Designing a minibinder against an RNA polymerase sigma factor

The target is an RNA polymerase sigma factor from Planococcaceae.

Target sequence: MDTQETVAQWYDDYGEAIFTYILMMVKDYQHAEDLTQETFVKAYRKHDTFLHQSSIKTWLFSIAQNTTKDYLRKKNPLQHYLDLSLNDRDLAPLPHQLMEMNEREVVLIHTLQKLKPSYRQVIVLRKLKEFSTKETAEVLGWSDSKVKSTLQRGLQELKYKLIEGGFRYEAII

Starting binder sequence: DEDDEDDEDDEDDEEDEEILVILGFFYGRVLSRLQSGGLSGSTQKRLISKLRSLSRSIQKVLARLR

The two are predicted to dock like this:
């Protein structure tokens, strides 16, 4: 299978998982699509450097993480301010929520989007995408201990936010 | 320095041609899935949205290549 077919297969296999991860971070459907495409274009161009170091999924998520981080660093501060003030009620337009299996996941996703980025990232990777501590550390560029401590603090903050919203955290987590 | 941008454009053109190839493969994969049938309405809408986004990206690359 040549490189184009291989990366196209990865796009088929992992594209939605990467898209939903990015959407949790950028909160904008079109930008998440663009960043997903950019992730797989970068995977194509870097295909030769991947081999033998990690799983395909972990490597692709690492590219997605770095691509998204670069985008967020370059985002115009005024545009970021306008997005927050103008789209507060629409912070999390999640189109495939129409396909979501239950309302508890909708509540969880919206609450996750209220957390600071480091908590949101680690919770999504560890609990929703089911990456191991080691894989999560690779994706984020963190130590294993930072993953563990940040997850613990993030889950506590998530619990607090769910209770504030009138939900029982045990029923959601 | 009559063609500083042209020299940089030539390197970008090669990269853009590669990008165009792989975006074309993505487009073909999504289109094939749409044509296979048996999809829920929401999945079909998601795939159409992916095609529209890929088309816009392809057009941007083509515009840079002129």
């Amino acid at each position: 299978m040549d490189t184009q077919e291989t990366v196209a297969q990865w796009y088929d296999d992992y594209g939605e998982a990467i898209f939903t991860y990015i959407l949790m971070m950028v909160k904008d459907y079109q930008h998440a699509e663009d960043l997903t495409q950019e992730t797989f274009v970068k995977a194509y161009r870097k295909h030769d450097t991947f081999l033998h170091q990690s799983s395909i999924k972990t490597w692709l998520f690492s590219i997605a993480q770095n691509t998204t981080k670069d985008y967020l660093r370059k985002k115009n501060p005024l545009q970021h301010y306008l997005d927050l003030s103008l789209n507060d009620r629409d912070l999390a337009p999640l189109p495939h929520q129409l396909m979501e299996m239950n309302e508890r996941e909708v509540v969880l996703i919206h609450t996750l989007q209220k957390l600071k980025p480091s908590y949101r990232q680690v919770i999504v990777l560890r609990k929703l995408k089911e990456f191991s501590t080691k894989e999560t550390a690779e994706v984020l560029g963190w130590s294993d201990s930072k993953v563990k401590s940040t997850l613990q603090r993030g889950l506590q903050e998530l619990k607090y936010k769910l209770i504030e919203g009138g939900f029982r955290y045990e029923a959601i987590i | 320095d009559e063609d500083d941008e042209d020299d940089e454009d030539d390197e970008d053109d090669e990269e853009d041609e590669e990008i165009l190839v792989i975006l074309g493969f993505f487009y073909g994969r999504v289109l094939s899935r749409l044509q296979s049938g048996g999809l829920s309405g929401s999945t079909q809408k998601r795939l159409i949205s992916k095609l529209r986004s890929l088309s816009r990206s392809i057009q941007k690359v083509l515009a840079r290549l002129r």

Every structure here is computed, and every effect on binding is a prediction rather than a measurement.

Mutant 1 applies I22L+R29K+S36A to the starting binder, and it ranks higher. All three edits lie in the binder's second helix. I22 touches target Q4 and Y44; leucine keeps these contacts and also reaches V7 and V41, perhaps because it branches farther from the backbone. K29 retains the arginine's contacts with target A8 and D12 and its hydrogen bond to Q9, but gives up the salt bridge to D12. Position 36 has no steady partner before or after. The fuller hydrophobic contact at position 22 is a plausible source of the gain, although edits made together cannot be credited separately. This mutant becomes the incumbent, the design on which further edits are made.

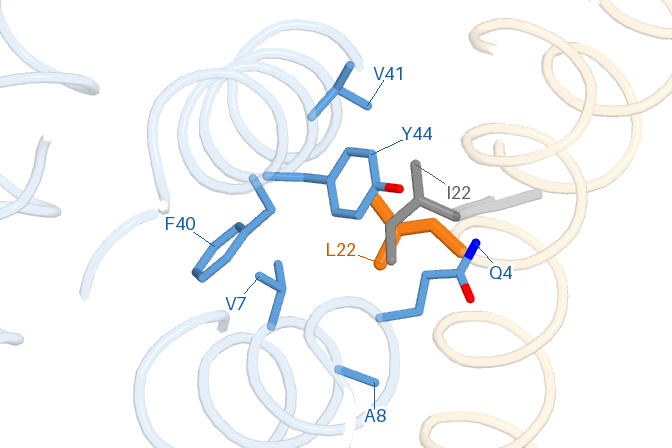
I22L beside target Q4, V7, V41 and Y44, with the old side chain in gray, the new one in orange and target residues in blue. Throughout, dashed lines are the polar contacts of just the one model drawn; the discussion ignores those that don't recur across predictions.

Mutant 2, V21A+F26L, is predicted to be strongly deleterious. In helix 2, binder V21 rests against target Q4, which the shorter alanine only grazes. Binder F26 lies against a largely hydrophobic patch formed by target V7, A8, Y11 and F40, while leucine reaches only A8 and Y11. Nearby, binder L22 loses target V41, and binder K29 loses its hydrogen bond to target Q9 while gaining a salt bridge to D12. The helix may sit less snugly overall, but neither edit can be blamed alone. Both are dropped.

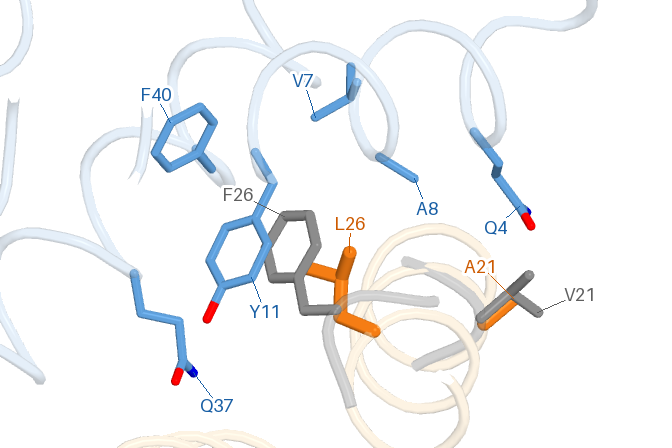
F26L and V21A with target Q4, V7, A8, Y11 and F40.

Mutant 3 carries D6F, and its predicted affinity is lower than the incumbent's. The edit replaces a charge in the binder's acidic first helix with an aromatic ring. Neither side chain makes lasting contact with the target, so the contacts do not explain the loss. The binder keeps D6.

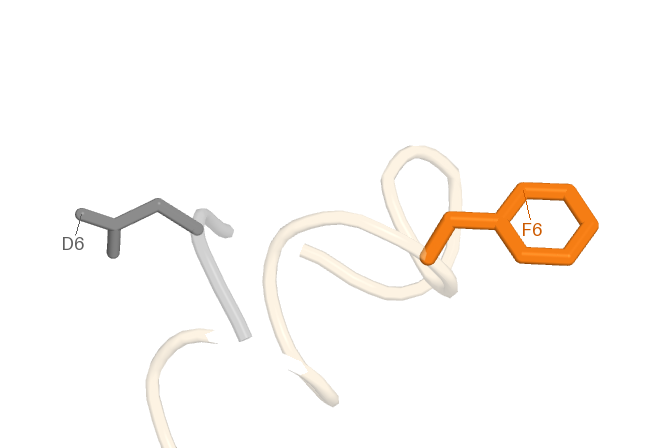
D6F, with the old binder laid onto the new pose and no target residue near enough to draw.

Mutant 4, F25H, is predicted to be neutral. Binder F25, in helix 2, lies across target Q4, E5 and A8. Histidine offers a smaller, more polar ring that keeps Q4 and A8 but lets go of E5. This partly polar surface appears to accept either ring, and the E5 contact seems to add little. With nothing gained, the incumbent stays.

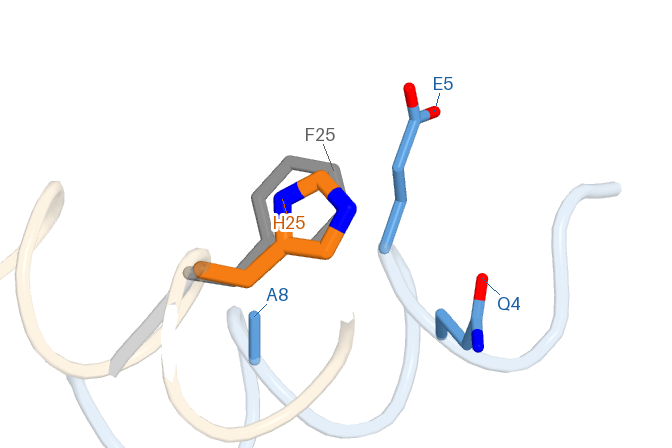
F25H with target Q4, E5 and A8.

Mutant 5 introduces L23Y+K50Q, a pair predicted to stabilize the complex. In helix 2, L23 only brushes target Q37, whereas the longer tyrosine settles against Q37 and V41. In helix 3, K50 forms a salt bridge with target E16, and glutamine exchanges it for a hydrogen bond to target Y11. Binder R46 also gains a hydrogen bond to target Y29. The ring may cover surface that leucine leaves open, and a neutral amide may suit the edge of the hydrophobic patch better than a charge does. Their separate contributions are unknown, and both edits pass into the new incumbent.

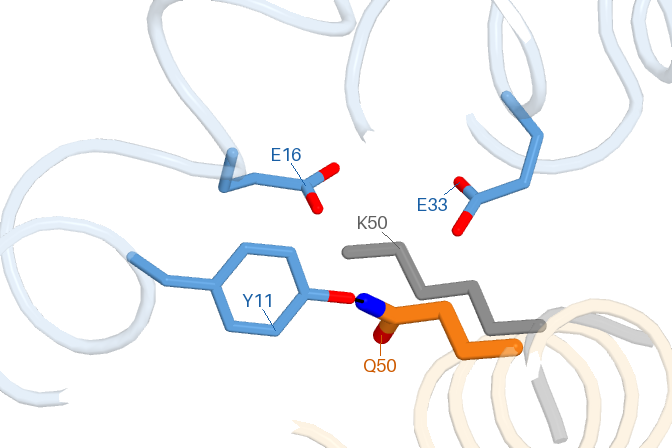
K50Q with target Y11, E16 and E33.

Mutant 6, E15K+F26I, ranks about level with the incumbent. Reversing the charge at position 15 in helix 2 removes a salt bridge to target R45 and leaves the lysine without a steady partner. Binder I26 keeps target A8 and Y11 but no longer reaches V7 or F40. Meanwhile, binder K29 gains contact with target Q9, and binder S40, in a loop, forms a hydrogen bond to target E100. These gains may offset the losses. Neither the R45 salt bridge nor an aromatic ring at position 26 appears essential, so the lost V7 and F40 contacts are unlikely to explain mutant 2 by themselves. The edits are not kept.

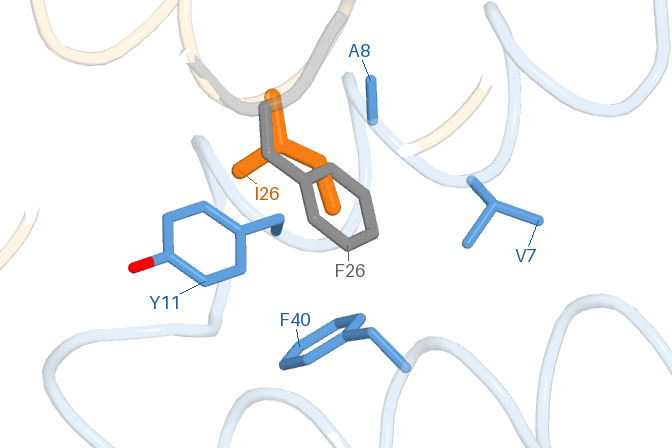
F26I with target V7, A8, Y11 and F40.

Mutant 7 combines I19M+R33G+R46V and is predicted to be severely damaging. It cannot be placed reliably on the target, so only the old contacts offer clues. In helix 2, I19 touches target V41 and Y44, while R33 forms a salt bridge with target D12 and a hydrogen bond to its backbone. In helix 3, R46 pairs with target E16 and E33, lies against F19 and Y29, and hydrogen-bonds to Y29. Glycine and valine cannot replace the arginines' reach or charge, and glycine also tends to weaken helices. Losing these links to acidic residues is a likely cause, though I19M may contribute too. The incumbent is unchanged.

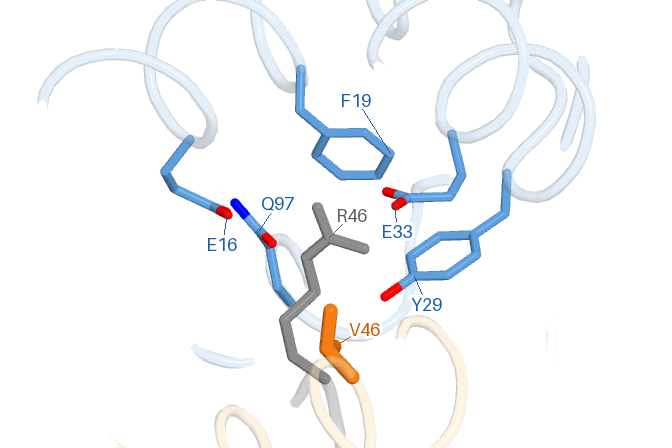
R46V laid onto the incumbent's pose, with target E16, F19, Y29 and E33.

Mutant 8 makes the single edit E18L, and predicted affinity is much lower. Binder E18, in helix 2, both leans on target Y44 and forms a hydrogen bond with it. Leucine could offer a nonpolar surface to the ring, but its side chain cannot form that bond. The mutant has no dependable bound structure, so the importance of the hydrogen bond is an inference, and the lost charge might matter as well. The binder retains E18.

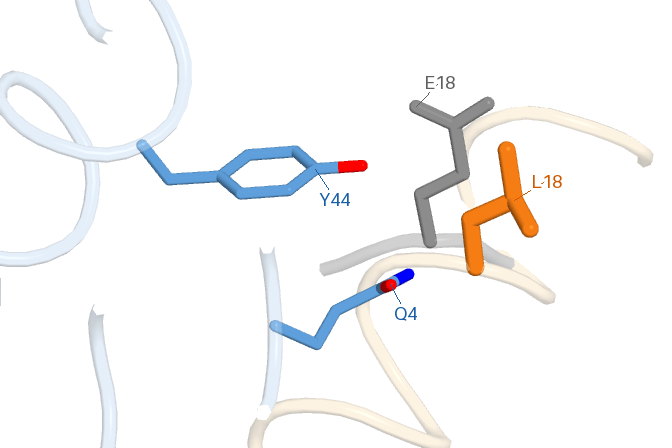
E18L laid onto the incumbent's pose, with target Q4 and Y44.

Mutant 9, K45R+R56H, is predicted to be tolerated, with no real change in rank. Both helix 3 positions start with only glancing contacts, K45 with target H96 and R56 with target Q30. The new arginine at 45 meets H96 more fully, while the histidine at 56 has no steady partner. The hydrogen bond from binder S40 to target E100 also appears. These look like peripheral positions, although a gain and a loss could be cancelling. Neither edit is carried forward.

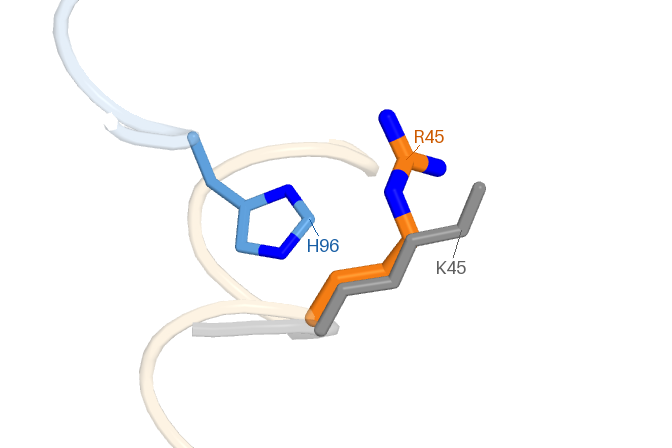
K45R with target H96.

Mutant 10, Y23N, ranks far lower than the incumbent. The tyrosine in helix 2 covers target Q37 and V41, and with asparagine no trustworthy binding arrangement emerges. A short polar amide probably cannot span the same distance or provide a nonpolar face for V41. Earlier designs do dock with leucine here, which suggests that bulk and hydrophobic character matter more than tyrosine specifically. Binder Y23 stays.

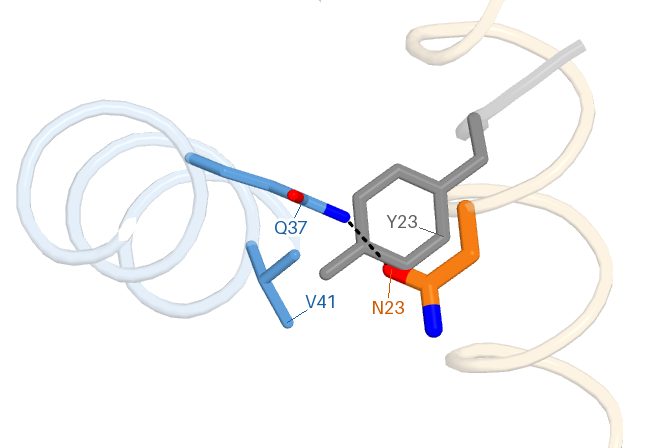
Y23N with target Q37 and V41.

Mutant 11 carries K45N+L54N and is predicted to destabilize the complex greatly. In the incumbent's third helix, K45 only skims target H96, while L54 sits against target Q37. The mutant's placement is too uncertain to read new contacts. L54N is the more natural suspect, since it puts a polar group where a hydrophobic side chain meets the target. However, asparagine is a poor helix former at either site, and the edits are not tested apart. Both are discarded.

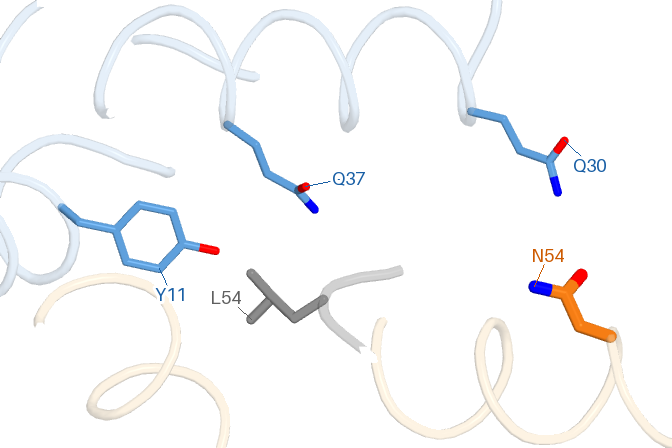
L54N laid onto the incumbent's pose, with target Y11, Q30 and Q37.

Mutant 12, L22Y, is predicted to be highly deleterious. Binder L22 nestles among target Q4, V7, V41 and Y44, and the tyrosine version finds no well-defined position on the target. A site that accommodates isoleucine and leucine may have too little room for a long, rigid ring, or no partner for its hydroxyl. Tyrosine thus fares very differently at adjacent positions 22 and 23, which point in different directions from the helix. The incumbent keeps L22.

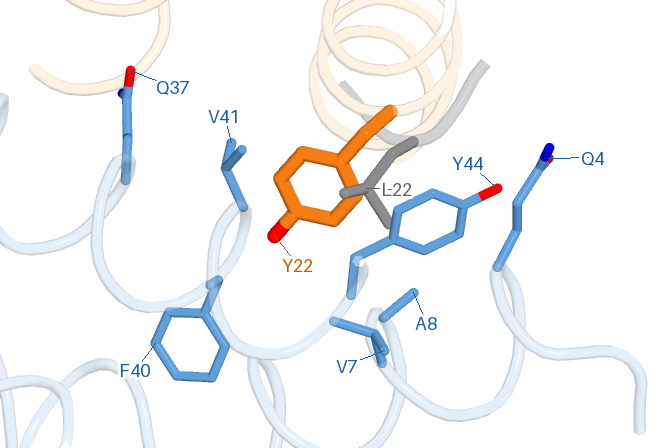
L22Y with target Q4, V7, F40, V41 and Y44.

Mutant 13 introduces S57H in helix 3 and ranks lower. Histidine preserves the serine's hydrogen bond to target Q37 and adds contact with target D34. Binder S53 and R56 also gain polar links to D34. Elsewhere, though, binder Y23 loses target Q37, and binder R46 loses its salt bridge to target E16 and its hydrogen bond to Y29. The larger side chain may shift the helix, gaining local contacts at the expense of the wider fit. The binder retains S57.

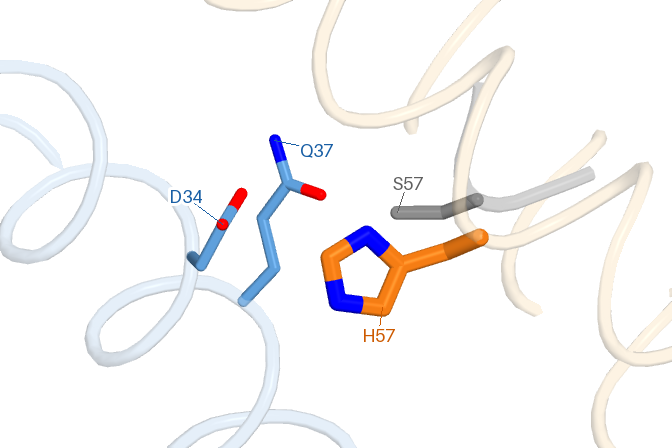
S57H with target D34 and Q37.

Mutant 14 combines E15I+F25H+F26W in helix 2, and its predicted affinity is far lower. Position 15 trades its salt bridge with target R45 for contact with target Y44. Binder H25 keeps only target A8, and binder W26 touches target Y11 and F40 but loses V7 and A8. Despite some new contacts elsewhere, binder L22, Y23 and K29 lose target V41, Q37 and A8, respectively. F25H alone is neutral in mutant 4, and the salt bridge is dispensable in mutant 6, so the bulky tryptophan may be displacing the helix, though no mutant isolates it. None of these edits is kept.

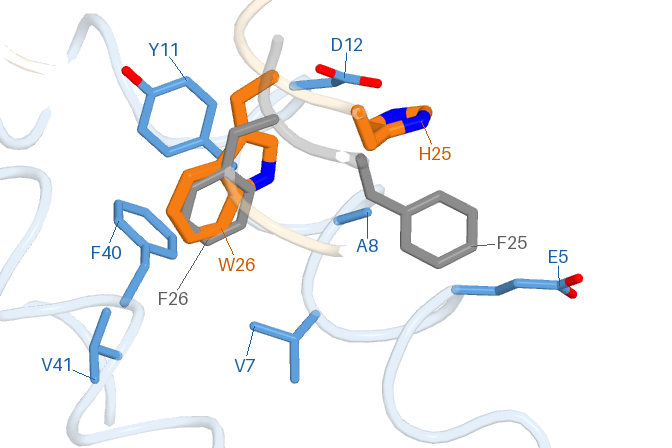
F26W and F25H with target E5, V7, A8, Y11 and F40.

Mutant 15, L22V+V30I, is predicted to be very damaging. In the incumbent's second helix, L22 reaches target Q4, V7, V41 and Y44, and V30 touches target Y11. No reliable complex is obtained for the mutant. Valine may be too short to fill the site at 22, isoleucine may crowd Y11, or both may happen. Even exchanges among similar hydrophobic residues can be costly, and the incumbent stands.

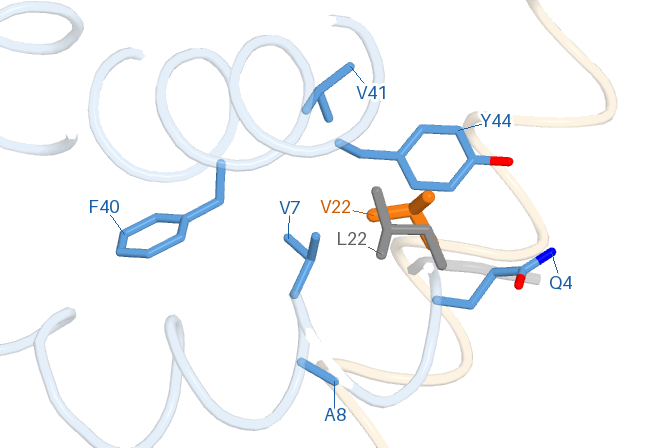
L22V with target Q4, V7, V41 and Y44.

Mutant 16, F26M, is predicted to be beneficial. Methionine keeps target A8 and Y11 and gives up V7 and F40. Binder K29 gains contact with target Q9, binder S53 meets target E33, and binder S40 hydrogen-bonds to target E100, while binder R46 loses its hydrogen bond to target Y29. A flexible, unbranched side chain may let helix 2 and its neighbors settle more comfortably. Leucine and isoleucine at 26 touch the same target residues, so those contacts alone do not explain the gain, and accompanying edits prevent a clean comparison with either. F26M is kept.

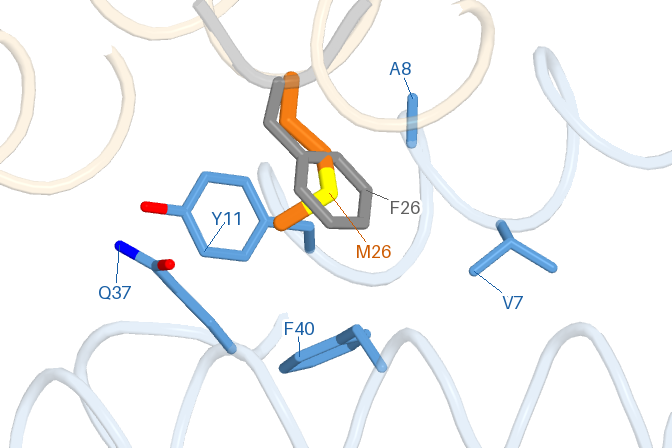
F26M with target V7, A8, Y11 and F40.

Mutant 16 is the best design overall. It carries I22L+L23Y+F26M+R29K+S36A+K50Q, ranks far higher than the starting binder, and has a confidently predicted interface.

Final binder sequence: DEDDEDDEDDEDDEEDEEILVLYGFMYGKVLSRLQAGGLSGSTQKRLISQLRSLSRSIQKVLARLR

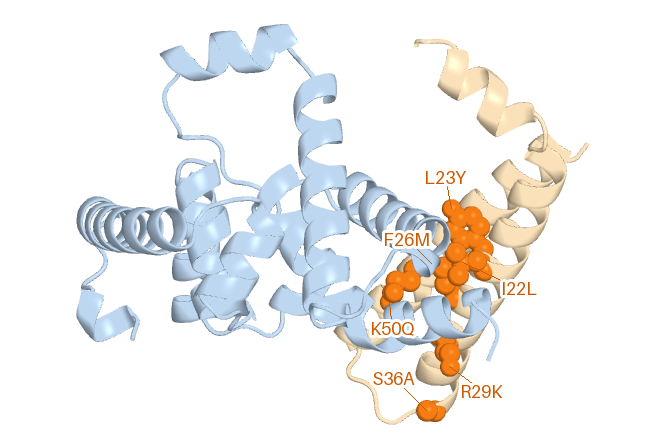
The final complex, with the target in pale blue, the binder in pale orange and side chains that differ from the start as orange spheres.

Against this target, the predictions favor a second helix with a carefully sized hydrophobic face. Binder L22 fits among target Q4, V7, V41 and Y44, flanked by binder I19 and V21. Binder Y23 covers target V41, binder M26 meets target A8 and Y11, and binder V30 adds to the Y11 contact. Position 25 accepts phenylalanine or histidine.

Around that face, they favor matched polar groups: glutamate at binder position 18 for target Y44, lysine at 29 for target Q9, and arginines at 33 and 46 for the target's acidic D12, E16 and E33. Helix 3 also supplies glutamine at 50 for target Y11, and surrounds target Q37 with leucine at 54 and small hydrogen-bonding serines at 53 and 57. Binder positions 15, 45 and 56 appear more forgiving, though the evidence comes from combined edits.

The predictions disfavor tyrosine at binder position 22, asparagine at 23, leucine at 18, histidine at 57 and, for no evident reason, phenylalanine at 6. Less certainly, they warn against shrinking 21 or 22, placing tryptophan at 26, making 54 polar, and removing the arginines at 33 and 46.